User: The target is the bifunctional non-homologous end joining protein LigD from Betaproteobacteria, possibly a single domain of it: MPTIASSLAEHTSACPPGAPRFVVQKHWASRLHYDFRLELGGVMKSWAVPKGPSYDLRERRLAVSVEDHPLSYNDFEGKIAEGHYGAGRVIVWDKGCWQPLHDPYQGLGAGRLAFALHGHKLVGAWALIRMQPRHGRPAGWLLVKERDGHERPAGEFNLVDALPDSVAQLPDCPAPAPLLSRRAPAGFAPP

The starting design is a 63-residue minibinder: LSHLSLDELWELFQKTDDKFNERFNELYGDEDSEFIPFDDEELQSLFEMLVRVPYRIFYGIDQ

Computed backbone of the complex, before any changes:
């Protein structure tokens, strides 16, 4: 297994010590979905994203706010037993650190959180945008890719299909060259 | 809606998601996300349906 010292040094610099973590857990529950989690205030703020994230600027992925999770859950892979909430298989689909681009507490309260991700699969600028909540209705957010040169049209690249596997065995602090780069297949999904 | 199977709910979700993004892009395709007003009636109706399906899947199963 080749180790490139300059790549490791850049990887370590890209995620400084103590940087808040993000994780995406792929979960084969009653329906396959992706749990997107951001470390804030000692917990993982969490959203269920039924279709998973997309690099396509024209795709807004529904993200349903769910209960906070402990940080210790971030490394979990395995099967949640039948009869429990969320029964089914879980893998760590992506992981790394995140960087809010403004005060994250204010952003969560206002319903607009803009941030950078430094993951094995997810890099660059993203946002969570809360659609206007209505009386008696559940909160709904949109996970969106922001324009920064990393965006990819869905017809050319379907992220969750192209990069389906666990990254649990990869370093917690990703290398500067993410997995999505030159090896991702051209994802075309005709209507 | 309450009589649909999980597979039928997922199909409805996928179709609703396609329509939501199509309408969203028709209205705001070039806009920065911070300037989107979310006041279009069709878009709001599509979003309400979009949210209801996963809510039923994730929380209704635990009931």
């Amino acid at each position: 297994m080749p180790t490139i010292a300059s790549s490791l040094a850049e990887h370590t610099s890209a995620c400084p010590p103590g940087a808040p973590r993000f994780v995406v857990q792929k979960h084969w529950a009653s329906r396959l979905h992706y749990d997107f989690r951001l470390e804030l205030g000692g917990v993982m703020k969490s959203w269920a994203v039924p279709k998973g994230p997309s690099y396509d600027l024209r795709e807004r992925r529904l993200a349903v706010s769910v209960e906070d999770h402990p940080l210790s859950y971030n490394d979990f892979e395995g099967k949640i037993a039948e009869g429990h909430y969320g029964a089914g298989r879980v893998i760590v689909w992506d992981k790394g650190c995140w960087q809010p681009l403004h005060d994250p507490y204010q952003g969560l309260g206002a319903g607009r959180l803009a941030f950078a991700l430094h993951g094995h699969k997810l890099v660059g600028a993203w946002a969570l945008i809360r659609m206007q909540p209505r009386h008696g209705r559940p909160a709904g957010w949109l996970l969106v890719k922001e324009r920064d040169g990393h965006e990819r049209p869905a017809g050319e690249f379907n992220l969750v299909d192209a990069l389906p596997d666990s990254v649990a065995q990869l370093p917690d602090c990703p290398a500067p060259a993410p997995l999505l780069s030159r090896r991702a297949p051209a994802g075309f999904a005709p209507p | 809606l309450s009589h649909l199977s999980l597979d039928e709910l997922w199909e409805l979700f996928q179709k609703t998601d396609d329509k939501f993004n199509e309408r969203f892009n028709e209205l705001y395709g070039d806009e920065d996300s911070e300037f989107i007003p979310f006041d279009d009636e069709e878009l709001q109706s599509l979003f309400e349906m979009l949210v209801r399906v996963p809510y039923r899947i994730f929380y209704g199963i635990d009931q």

Where does it sit?

Reply: Its two helices and their connecting loop cover a site of strands and loops. The target offers nonpolar side chains there, including Pro50, Leu62, Met131 and Leu142, and basic ones, including Arg31, Lys51, Arg58, Arg60, Arg134 and Arg137. All structures and binding changes here are computed by a model, not measured.

User: With the starting design as the template, what is the net effect of mutating binder Pro54 to Ile?

Reply: A net gain in predicted binding, so this mutant becomes the template. In helix 2, the proline touches target Pro50, Leu62 and Val64. Isoleucine keeps Pro50 and Leu62, while binder Leu50 loosens from Leu62. Added contacts therefore don't explain the gain. Isoleucine may fit the nonpolar patch better, or steady the helix by restoring the backbone hydrogen bond proline cannot donate.

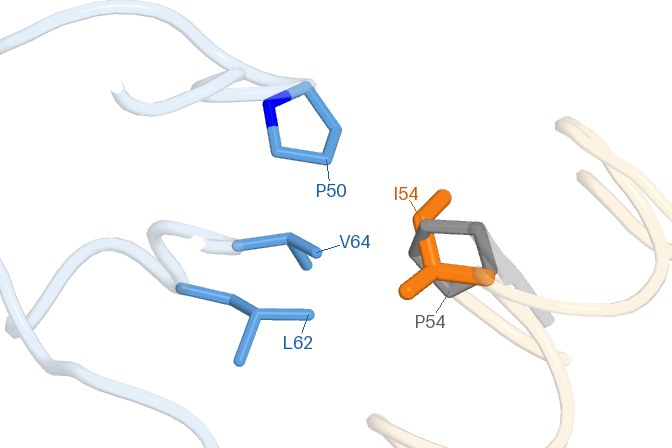
Binder Pro54 to Ile beside target Pro50, Leu62 and Val64, with the old side chain gray, the new one orange and target residues blue. Throughout, dashed lines are the polar contacts of just the one model drawn; a bond that most other predictions lack is treated as absent in the text.

User: I need a binder at least as good as the template. Does Leu50 to Met with Phe58 to Tyr clear that bar?

Reply: Yes, it is predicted to match it, and the template stays. Both sit in helix 2. Methionine only grazes target Leu62, as leucine does, and tyrosine keeps the ring against target His33 and Pro50. Binder Tyr59 gains a hydrogen bond to target Tyr85, without evident benefit.

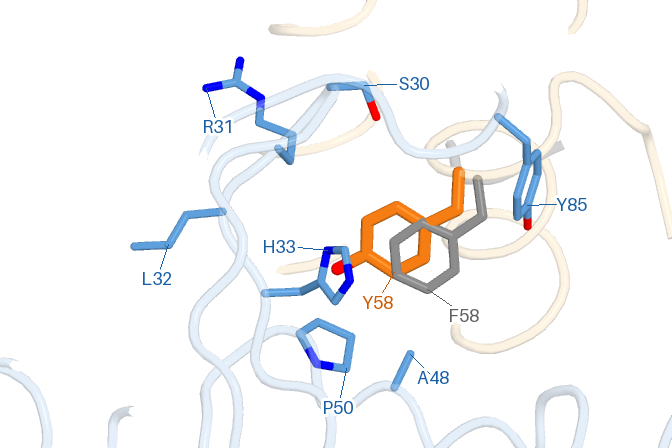
Binder Phe58 to Tyr, with target residues including His33, Ala48 and Pro50.

User: Does Phe24 to Met impair binding?

Reply: No, predicted binding is left intact. Either side chain reaches from helix 1 to lie against target Arg60, suggesting that this contact needs no aromatic ring. The mutation is not carried forward.

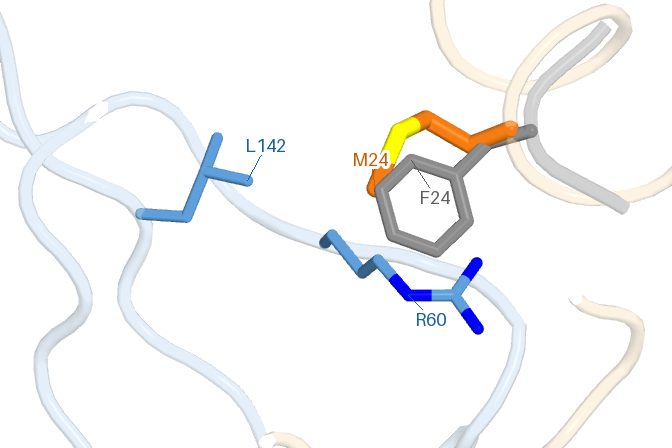
Binder Phe24 to Met near target Arg60 and Leu142.

User: Does the mutant with Phe13 to Leu and Tyr55 to Val bind less or more avidly than the template?

Reply: Far less avidly, by prediction, so it is dropped. Phe13 in helix 1 spans target Pro50, Lys51 and Leu62, whereas leucine reaches only Pro50. Tyr55 in helix 2 covers target Val64 and Pro138, whereas valine makes no lasting contact. Shrinking both probably leaves nonpolar surface uncovered, though their separate effects are unknown.

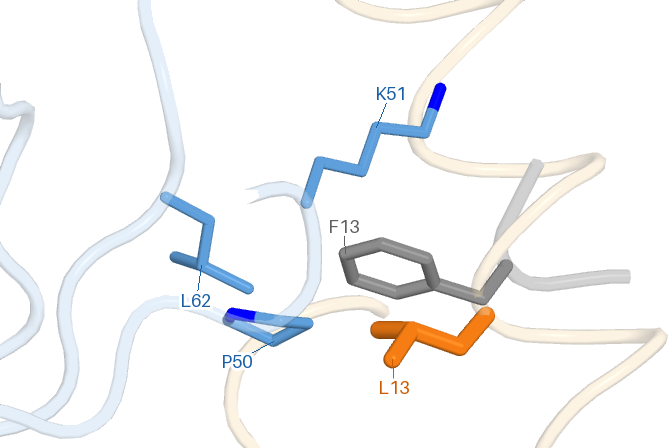
Binder Phe13 to Leu beside target Pro50, Lys51 and Leu62.

User: What does Phe38 to Leu do to binding overall?

Reply: The model shows no net effect, and the template stands. This loop residue gives up target Gln132 but still rests on Met131, for which a smaller nonpolar side chain seems sufficient.

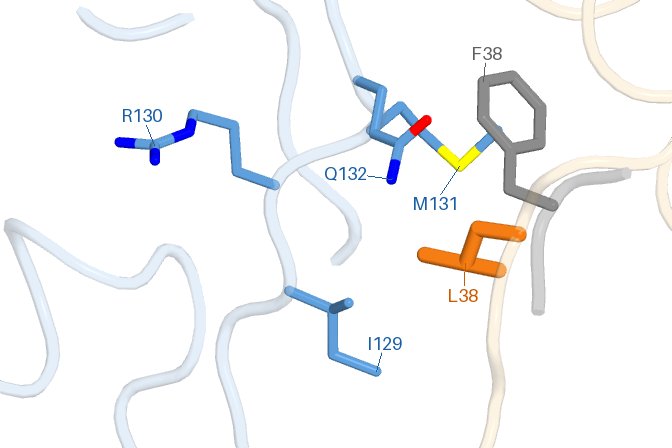
Binder Phe38 to Leu near target Ile129, Met131 and Gln132.

User: Is Phe24 to Glu with Tyr59 to Leu at least as good as the template?

Reply: No, it is predicted to fall far short and is discarded. Glutamate stays against target Arg60 and adds a salt bridge, while leucine in helix 2 keeps tyrosine's contact with target Tyr85. However, binder Asn21 loses its hydrogen bond to the Arg60 backbone. Partly burying a charge may cost more than the bridge repays, but the leucine could also be responsible.

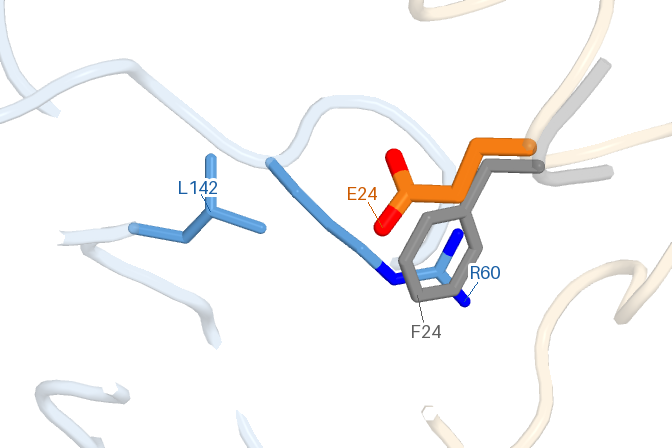
Binder Phe24 to Glu near target Arg60 and Leu142.

User: Do Phe13 to Trp and Gln44 to Glu together harm binding?

Reply: No, computed binding holds level, so the template is unchanged. Tryptophan keeps phenylalanine's contacts with target Pro50, Lys51 and Leu62, consistent with this spot suiting a large ring. In helix 2, glutamate swaps glutamine's hydrogen bond to target Arg134 for a salt bridge.

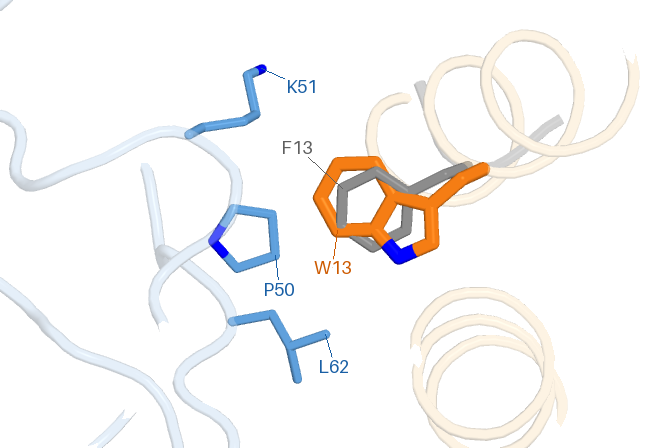
Binder Phe13 to Trp beside target Pro50, Lys51 and Leu62.

User: With Leu6 to Ile and Glu41 to Leu, is binding weaker or stronger?

Reply: About equal in the model, and neither is kept. Position 6 in helix 1 just brushes target Ser30 either way. Leucine at 41, in helix 2, forfeits a salt bridge to target Arg134, and binder Glu48 loses its bridge to target Arg137. These pairs may be worth little because water competes for them.

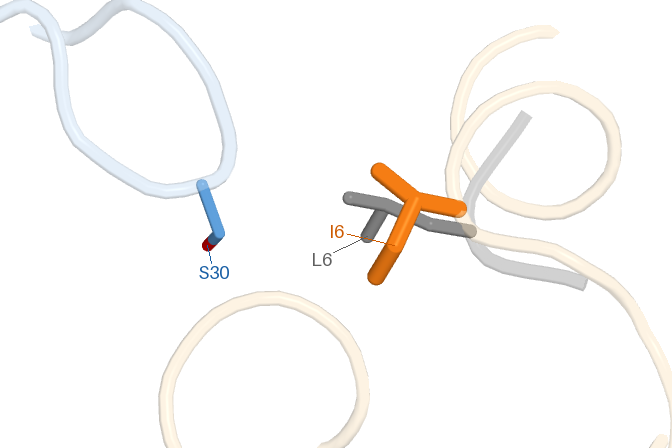
Binder Leu6 to Ile near target Ser30.

User: What is the net effect of Leu6 to Asn with Asp18 to Ser?

Reply: None is predicted, so the template stays. Asparagine replaces a glancing contact with target Ser30 by hydrogen bonding to Arg31, while binder Gln44 loses its hydrogen bond to target Arg134. Position 18, in helix 1, has no persistent target contact as either residue.

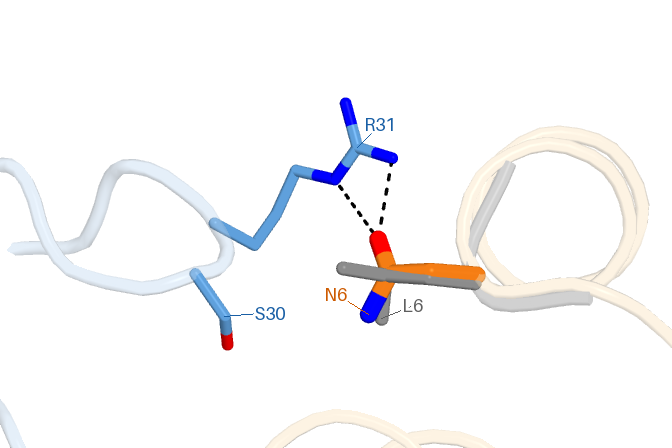
Binder Leu6 to Asn near target Ser30 and Arg31.

User: Does Phe20 to Glu measure up to the template?

Reply: No, its predicted binding falls short, and it is set aside. The phenylalanine in helix 1 lies against target Leu142, which glutamate hardly reaches. Binder Phe38 picks up Leu142, but binder Phe13 loses target Leu62. A carboxylate is probably a poor replacement for a ring on this nonpolar surface.

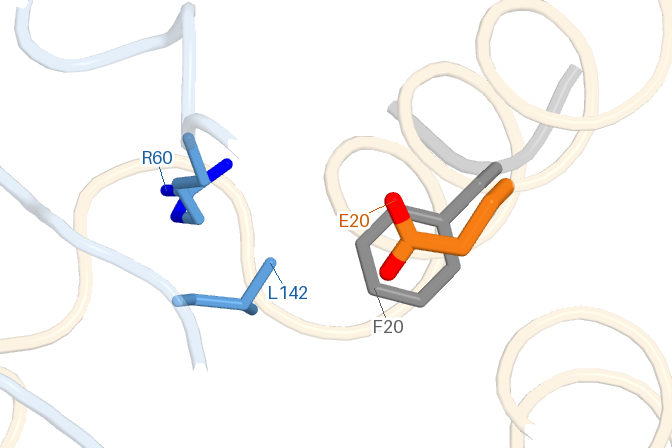
Binder Phe20 to Glu near target Arg60 and Leu142.

User: Is binding impaired by Asn25 to Asp with Glu41 to Asp?

Reply: No, it is expected to stay intact, and the template remains. In helix 1, Asn25 hydrogen-bonds to target Arg60 and the Arg58 backbone; aspartate forms salt bridges with both arginines instead. The shorter Asp41 loses the bridge to target Arg134. These changes may cancel, or each may be small.

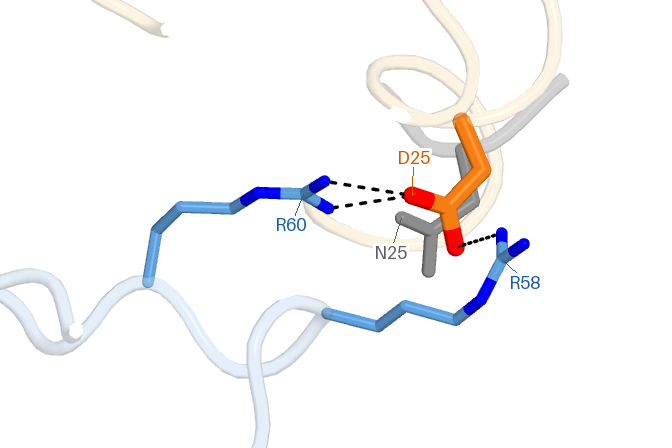
Binder Asn25 to Asp beside target Arg58 and Arg60.

User: Does Phe24 to Arg with Asp30 to Gln bind less or more avidly?

Reply: Less avidly in the prediction, so it is rejected. Arg24 still touches target Arg60 but brings like charges together. In the loop, glutamine remains against target Arg58 but loses aspartate's salt bridge to it and a backbone hydrogen bond to target Arg147. Either could hurt, since both make the binder more positive beside arginines.

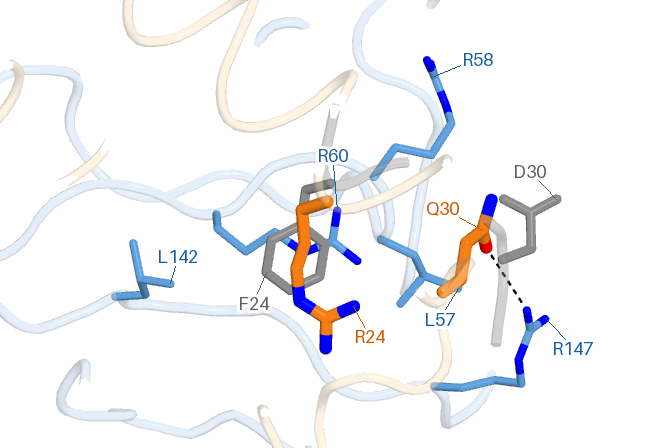
Binder Phe24 to Arg and Asp30 to Gln, with target residues including Arg58, Arg60 and Arg147.

User: What is the overall result of Glu34 to Asp with Phe47 to His?

Reply: No net change is predicted, and neither is adopted. Loop position 34 only skims target Arg112 in both forms. In helix 2, histidine keeps phenylalanine's contacts with target Met131 and Gly140 but loses Leu62 and Leu142. Its new hydrogen bond to the Gly140 backbone may compensate.

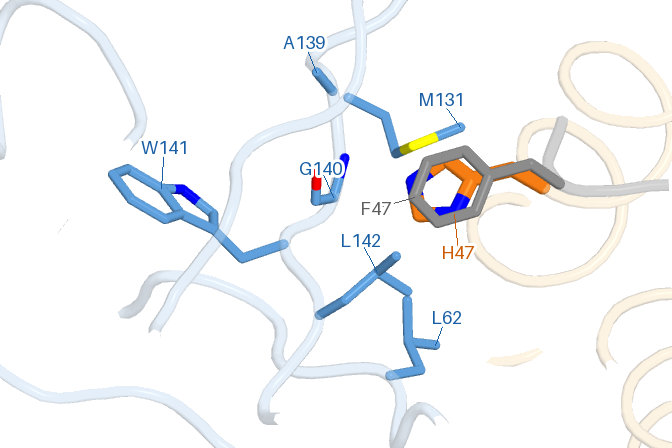
Binder Phe47 to His among target residues including Leu62, Met131, Gly140 and Leu142.

User: Does Glu31 to Lys with Ile36 to Phe reach the template's level?

Reply: Yes, it ties in the model, leaving the template in place. Both are loop residues. Position 31 has no stable target contact with either charge. Phenylalanine settles on target Ile129, which isoleucine scarcely meets, yet the fuller contact brings no evident advantage.

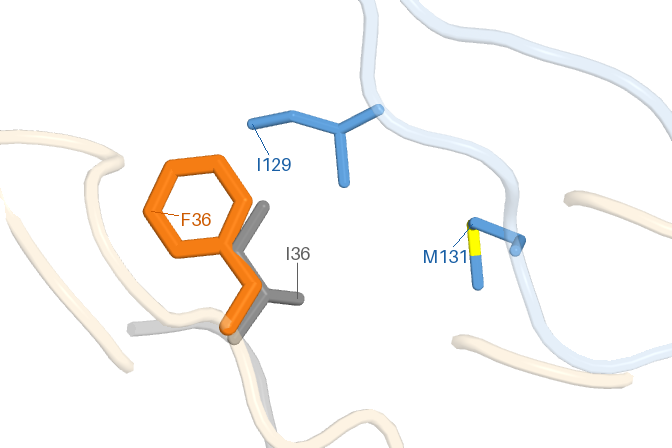
Binder Ile36 to Phe near target Ile129 and Met131.

User: Does Phe58 to Tyr alone weaken binding?

Reply: No, predicted binding is preserved, and the template stays. The ring keeps target His33, although this time it loses target Pro50. The added hydroxyl appears merely tolerated.

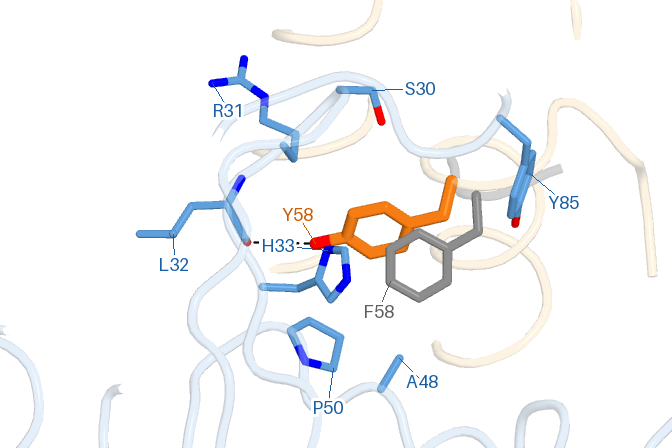
Binder Phe58 to Tyr as a single mutation, near target His33, Ala48 and Pro50.

User: Does Gln44 to Trp make binding looser or tighter?

Reply: Neither, by prediction, so it is not kept. Tryptophan spreads over target Met131, Gln132, Pro133 and Arg134, but glutamine's hydrogen bond to Arg134 disappears, as does binder Glu48's salt bridge to it. The broader contact may only offset those losses.

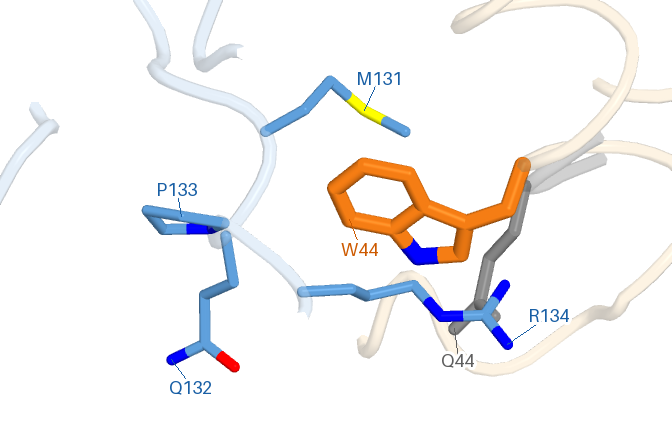
Binder Gln44 to Trp along target Met131, Gln132, Pro133 and Arg134.

User: What is the net effect of Val51 to Met with Gln63 to Ile?

Reply: A net gain in predicted binding, making this the new template. Valine in helix 2 only grazes target Leu62, Pro138 and Gly140, while the longer methionine fits against Leu62 and Gly140. At the C-terminus, glutamine has no lasting contact, whereas isoleucine rests on target Pro138 and makes a backbone hydrogen bond to Arg137. Both plausibly improve the fit, and neither can be credited alone.

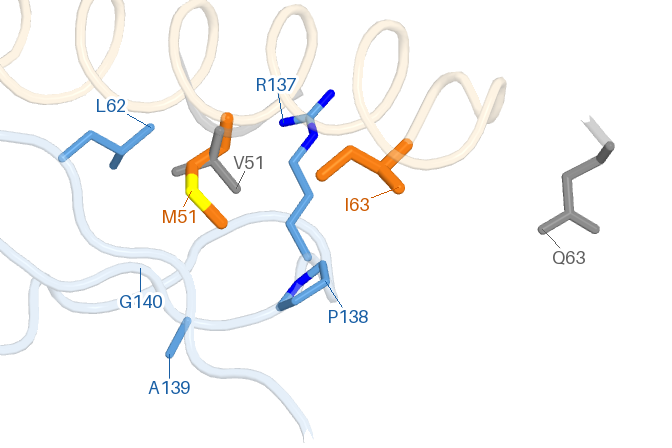
Binder Val51 to Met and Gln63 to Ile, with target Leu62, Arg137, Pro138, Ala139 and Gly140.

User: Which design is best overall?

Reply: That last mutant, which carries Pro54 to Ile, Val51 to Met and Gln63 to Ile. It is predicted to bind far better than the start, with a confidently modelled interface.

Its sequence is: LSHLSLDELWELFQKTDDKFNERFNELYGDEDSEFIPFDDEELQSLFEMLMRVIYRIFYGIDI

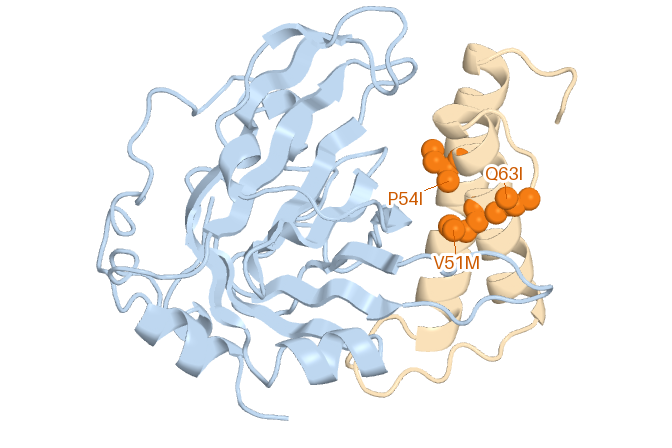
The final complex, with the target pale blue, the binder pale orange and the side chains that differ from the start as orange spheres.

User: What does this target want from a binder?

Reply: The predictions favor nonpolar coverage around target Pro50, Leu62, Pro138 and Leu142. On the binder, that means isoleucine at 54, methionine at 51 together with isoleucine at 63, large rings at 13 and 55, and phenylalanine at 20. Position 24 accepts phenylalanine or methionine against target Arg60, position 47 phenylalanine or histidine, and position 58 phenylalanine or tyrosine.

Polar partners for the target's basic residues, such as binder Asp17, Asn21, Asn25 and Glu48, complete the modelled interface, but no mutant that adds salt bridges comes out ahead. The predictions argue against glutamate at 20 and against shrinking 13 and 55 together. They also disfavor a charge at 24 and losing the acid at 30, though that evidence comes only from double mutants.